# Side-chain replacements in a minibinder against S-adenosylmethionine decarboxylase

The target is S-adenosylmethionine decarboxylase proenzyme from Bacillota: MRALGRHVLAEVYGCSFEILNDIKKVEEIMVKAALEAGAEIREVCFHKFSPQGVSGVVVISESHLAIHTWPELGYAAVDVFTCGERVNPWDACRYLTEKFKAADVHATEIERGVIEPPQAAAVNL

The starting design is a 67-residue minibinder: DKKEILRDILEQEARFLSSPGLYKARVVRWNADGEIIGEEDGLVIVNFSDATAAAFALLAERLLERQ

Co-folded model of the target and the binder:
């Protein structure tokens, strides 16, 4: 069975306040991550929050990359959603976390658009 | 319209992140040197933070305001 898309959700820890609070740097890193993974960029939209924090999305031909930062915690939540084979979401995720100088990354890949849903039996809690 | 498309994407992701569900997943952890220190396959209950979902919803609102 195949899923239509791959969604990597990363919890990124131990980043510097200065990098995570810099909208230009965050956009640059996100755009370069998409390009390094072989994506074709369609649109870019980033926003700086007061007093701190950056959120943004990079729209690519195969889907998107998105981020929200909590500079006060040294933490960012990143998602990379891709369809097809051209872009490997793990490659983008590893590039991102390296450039953010993350100390610890916890990444989860979820399959989306599953045609035949997985069995839910025996899920405890 | 590009802004409407971006808004729809952001709202769709916010809705997804705020809705718990059971998903087939692969979990990987790595350290500052890029070394993998944990890797598991399995089923997970997705329950992402409301703050992340709210951030994407707010970004969608900002795109509308910039018309």

The site lies mostly on the target's β-strands, with some loop residues and a helix running through Trp90 and Thr97. Every structure and binding effect described here is a computed prediction, and none has been measured.

## Round 1: L59F and R62W

Both replacements fall in the binder's second helix. The starting design cannot be placed reliably on the target, so Leu59 and Arg62 have no known partners.

The pair is predicted to be beneficial and becomes the running best. Phe59 rests against target Cys45, His47, Phe49, Ser55 and Gly56, while Trp62 lies on His47 and hydrogen-bonds to it. Broad rings probably cover this surface well, though their contributions cannot be separated.

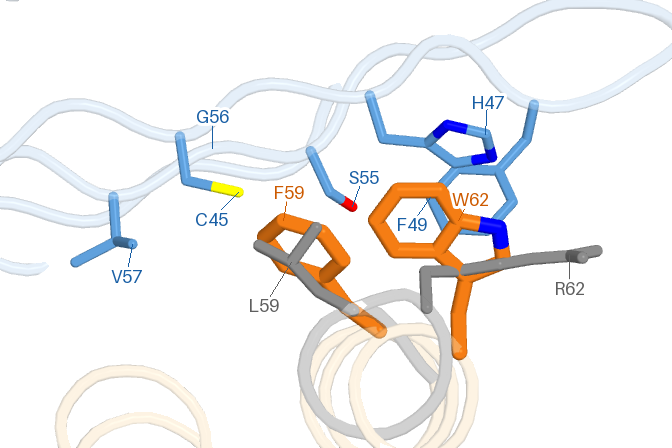
L59F and R62W near target Cys45, His47 and Phe49, with old side chains gray, new ones orange and target residues blue. In every panel, a dashed line is a polar contact in that particular model; the text counts only contacts that most of the models share.

## Round 2: R29K and L63Q

Arg29, in the binder's first strand, forms a salt bridge with target Asp104 and a hydrogen bond with His106. Leu63, in the second helix, only grazes Cys45.

The variant scores below the running best and is dropped. It has no dependable bound position. Lysine keeps the charge but has fewer hydrogen-bond donors, and glutamine makes an apolar position polar; either could be responsible.

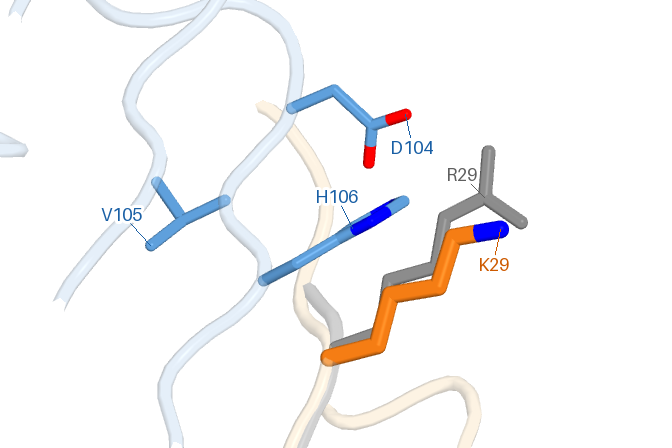
R29K beside target Asp104, Val105 and His106.

## Round 3: K24P and F56Y

Binder Lys24, in the first strand, brushes target residues Glu109 to Glu111. Phe56, in the second helix, sits against Ala66, Ile67 and His68.

The pair is predicted to be neutral and is not kept. Pro24 remains peripheral. Tyr56 trades Ile67 for Asp79 but makes no hydrogen bond there, so its hydroxyl seems to add little in this setting.

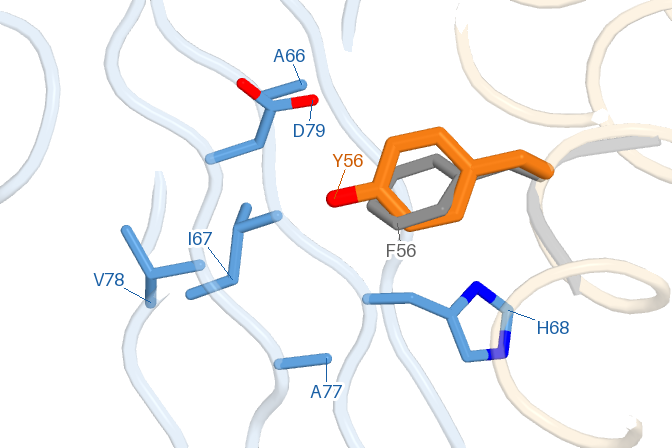
F56Y among target Ala66, Ile67, His68 and Asp79.

## Round 4: R26L and T52V

Binder Arg26 pairs its backbone with that of target Glu109. Thr52, in the second helix, contacts Ala77.

Predicted affinity is about the same, and the running best stands. Leu26 preserves the backbone bond and reaches Trp90, while Val52 adds Trp70 and Tyr75. Further contacts appear elsewhere, yet a larger apolar footprint brings no evident gain.

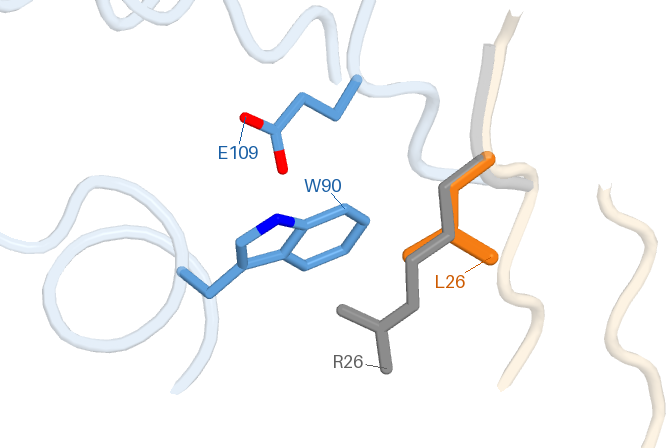
R26L with target Trp90 and Glu109.

## Round 5: F59Y

This replacement adds a hydroxyl to binder Phe59, the ring surrounded by target Cys45, His47, Phe49, Ser55 and Gly56.

It is predicted to be strongly deleterious and is discarded. The model no longer settles on a binding mode. With nothing else changed, the likely explanation is that this niche cannot accommodate a polar group on the ring, for lack of room or of a hydrogen-bond partner.

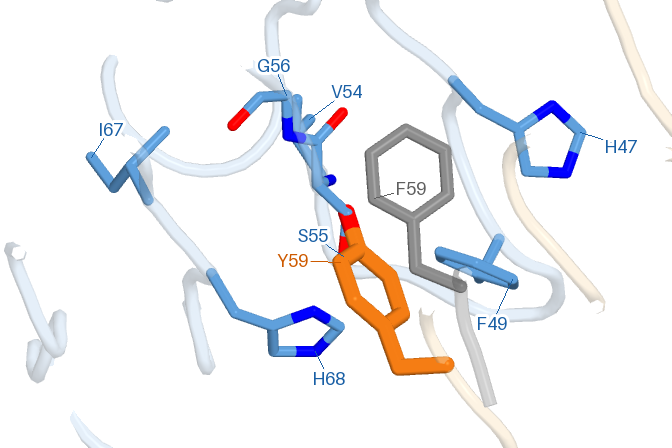
F59Y laid onto the earlier design's pose, near target His47, Phe49, Ser55 and Gly56.

## Round 6: Q12D and L17H

In the binder's first helix, Gln12 has no lasting partner on the target and Leu17 just reaches Leu9.

The variant scores above the running best and succeeds it. His17 hydrogen-bonds to target Asp79, while Asp12 shows no consistent contact in this comparison. Binder Phe59 gains His68 and Trp62 gains Cys45, though Val46 and Thr52 lose contact with Ile110 and Ala77, respectively. Giving the Asp79 carboxylate a donor plausibly helps, but Asp12 may share the credit.

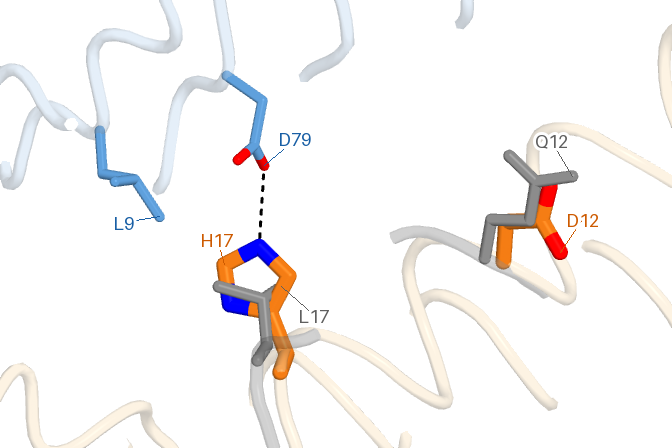
L17H and Q12D, with target Leu9 and Asp79.

## Round 7: I37Y and F56Y

Ile37, in the binder's second strand, makes only glancing contact with target Asp104. Phe56 lies against Ala66 and His68.

Predicted affinity is higher, and both replacements are carried forward. Tyr37 hydrogen-bonds to Asp104 and His106, and Tyr56 now hydrogen-bonds to Asp79. These bonds apparently outweigh several losses, including binder Arg29's salt bridge to Asp104. F56Y was part of a neutral pair in round 3, so the gain could come from Tyr37, from Tyr56 in its new surroundings, or from both.

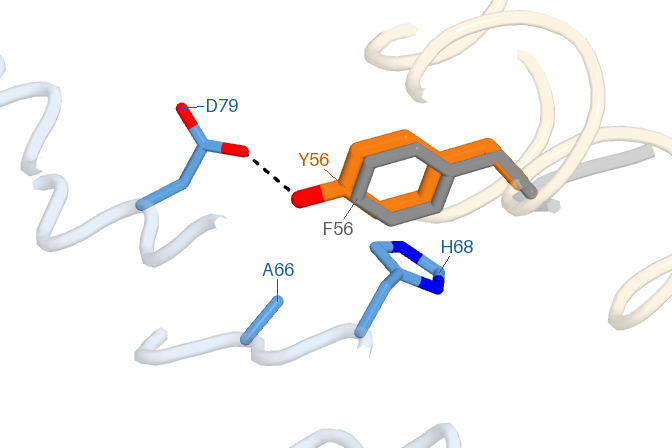
F56Y with target Ala66, His68 and Asp79.

## Round 8: L43F and F59Y

Binder Leu43, in the second strand, makes no regular contact with the target. Phe59 currently touches Cys45, His47, Ser55 and Gly56.

This variant scores far below the running best and is set aside. Again the complex cannot be modelled with confidence. Tyr59 did the same alone in round 5, making it the probable cause and leaving the effect of Phe43 unknown.

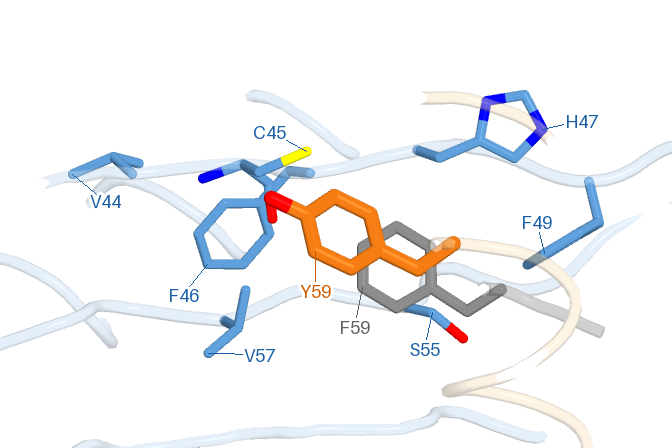
F59Y laid onto the earlier design's pose, near target Cys45, His47, Phe49 and Ser55.

## Round 9: I45Y

Ile45 also belongs to the binder's second strand and has no persistent target partner.

The replacement is predicted to be beneficial and joins the running best. Tyr45 makes no lasting target contact either. Elsewhere, binder Phe48, Thr52 and Phe59 regain Leu9, Ala77 and Phe49, respectively, while Val46 leaves Leu9 and Ala51 leaves Trp70. Direct contacts do not explain the gain; a subtle adjustment within the binder is one possibility.

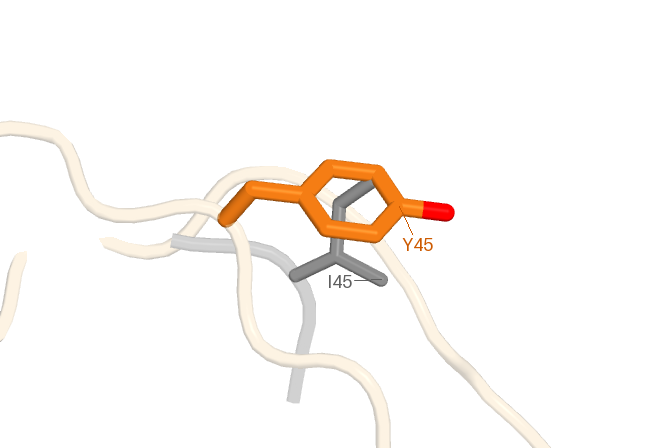
I45Y, with no target residue close enough to be drawn.

## Round 10: R26W and F59H

Binder Arg26 holds its backbone bond to target Glu109. Phe59 now spans Cys45, His47, Phe49, Ser55, Gly56 and His68.

Predicted affinity is much lower, so neither replacement stays. Trp26 keeps the backbone bond and touches Trp90, much as Leu26 did. His59 retains only His47 and Ser55. Although Trp26 cannot be cleared, the smaller, polar ring is the likelier culprit: as with tyrosine, polarity seems unwelcome here.

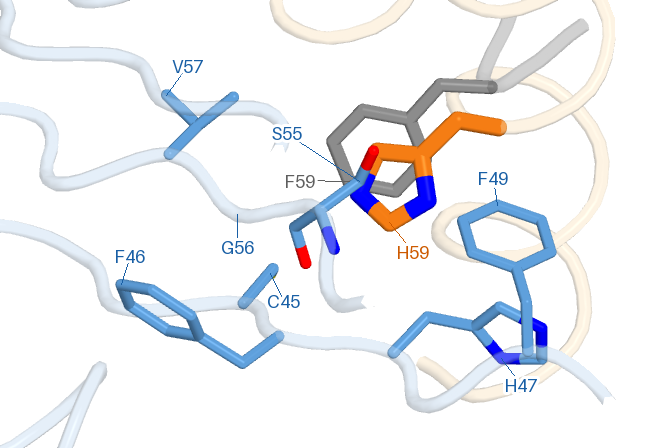
F59H among target Cys45, His47, Phe49, Ser55 and Gly56.

## Round 11: V27Q and A32E

Val27, in the binder's first strand, leans on target Thr108. Ala32, in the following loop, touches Ala103 and shares a backbone hydrogen bond with it.

The variant scores level with the running best and is not adopted. Gln27 adds a hydrogen bond to Thr108, and Glu32 preserves alanine's contacts. A backbone bond needs no particular side chain, which may explain the tolerance at position 32.

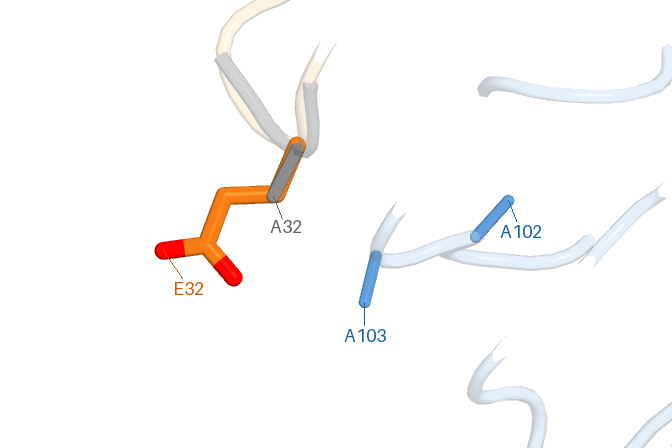
A32E next to target Ala102 and Ala103.

## Round 12: R29Y and Y56L

Binder Arg29 now simply rests on target His106. Tyr56 covers Ala66, His68 and Asp79, hydrogen-bonding to the last.

The pair is predicted to be highly deleterious and is rejected. Tyr29 still meets His106, but Leu56 loses its hold on the target. Phenylalanine and tyrosine both reach this surface, suggesting that it calls for an aromatic ring, although Tyr29 may contribute to the decline.

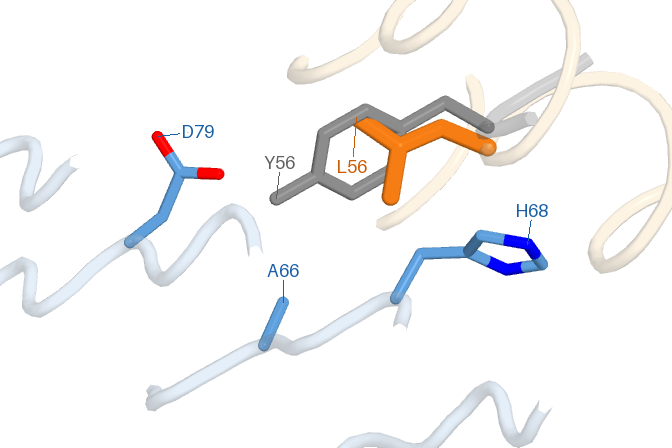
Y56L with target Ala66, His68 and Asp79.

## Round 13: E13W and V28I

Glu13, in the binder's first helix, hydrogen-bonds to target His64 and forms a salt bridge with Arg112, despite lying near the like-charged Asp79. Val28, in the first strand, touches Trp90 and pairs its backbone with Ala107.

Predicted affinity falls sharply, and the running best is retained. Ile28 reproduces valine's contacts. Trp13 still bonds to His64 and adds Val57, Leu65 and Ala66, but the salt bridge is gone, and binder Leu6 and Leu58 lose Cys45 and Phe49, respectively. Lost charge pairing and added bulk at position 13 are the likelier causes, though neither replacement is tested alone.

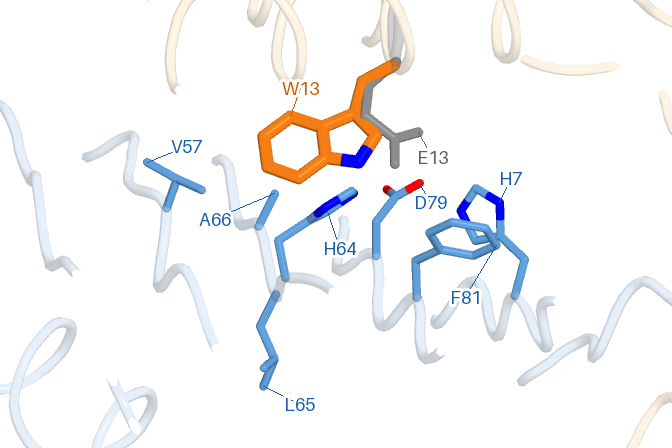
E13W near target Val57, His64, Leu65, Ala66 and Asp79.

## Round 14: F16Y and A51Q

Phe16, in the binder's first helix, nestles among target His7, Leu9, Ile110 and Arg112. Ala51, in the second helix, skims Trp70.

Together the replacements are predicted to be neutral, and they are left behind. Tyr16 keeps Ile110 and Arg112 but loses His7 and Leu9, while Gln51 stays marginal. An added hydroxyl seems easier to accommodate here than at position 59.

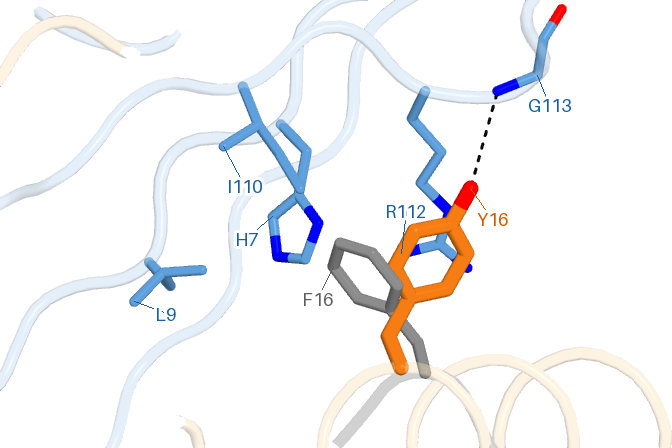
F16Y among target His7, Leu9, Ile110 and Arg112.

## Round 15: K2R and W62K

Lys2, near the binder's N-terminus, forms a salt bridge with target Glu43. Trp62 covers Cys45 and His47.

The result scores far below the running best and is abandoned. Arg2 preserves the salt bridge, whereas Lys62 reaches only His47. Binder Leu6, Thr52 and Phe59 also lose contacts. Exchanging a broad ring for a flexible, charged chain probably loosens this region, though Arg2 could play a part.

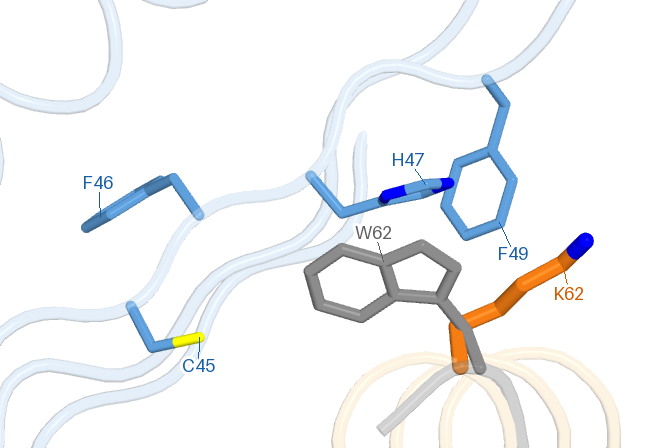
W62K beside target Cys45, His47 and Phe49.

## Round 16: V27Q

Binder Val27, which lies against target Thr108, is now replaced on its own.

Predicted affinity is essentially unchanged, so valine stays. Gln27 again hydrogen-bonds to Thr108, and binder Ala51 picks up Trp70. The new bond may merely replace one with water. Comparison with round 11 suggests that A32E is also roughly neutral.

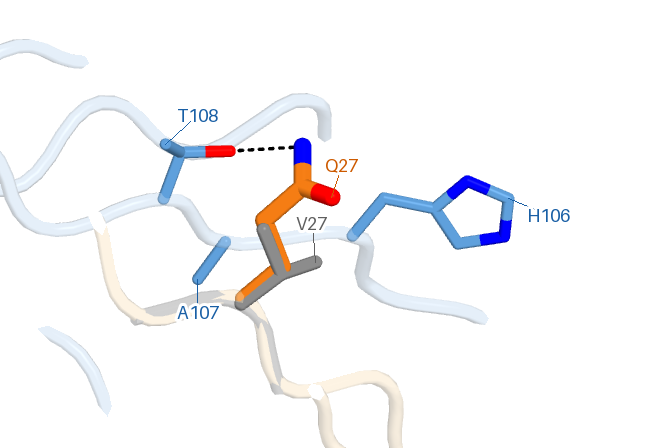
V27Q near target His106, Ala107 and Thr108.

## The resulting design

The overall best comes from round 9 and carries Q12D, L17H, I37Y, I45Y, F56Y, L59F and R62W. It has a confidently modelled interface and far higher predicted affinity than the start.

Its sequence is: DKKEILRDILEDEARFHSSPGLYKARVVRWNADGEIYGEEDGLVYVNFSDATAAAYALFAEWLLERQ

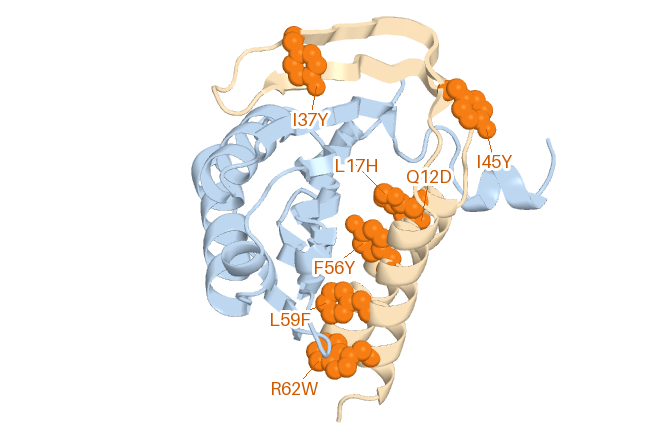
The whole final complex, with the target pale blue, the binder pale orange and side chains that differ from the start as orange spheres.

## What this target wants from a binder

The predictions favor aromatic side chains along the binder's second helix: phenylalanine at 59 and tryptophan at 62 over target Cys45 and His47, and a ring at 56 against Ala66 and His68. They also favor polar partners for the target's charges. Binder His17 and Tyr56 bond to Asp79, Tyr37 bonds to Asp104, and Lys2 pairs with Glu43. Glu13 pairs with Arg112, as does Asp12 in the final model. Tyrosine is preferred to isoleucine at 45, for reasons that remain unclear.

Binder residues 26, 28, 30 and 32 make backbone bonds along the target's stretch from Ala103 to Glu109. Trp30, never varied, also lies against the target helix at Trp90, Cys93, Arg94 and Thr97. Positions 26, 27 and 32 tolerate some change without predicted benefit.

Above all, the predictions argue against a polar ring at 59. On evidence from paired replacements, they also disfavor leucine at 56, lysine at 62, tryptophan in place of Glu13, and R29K combined with L63Q.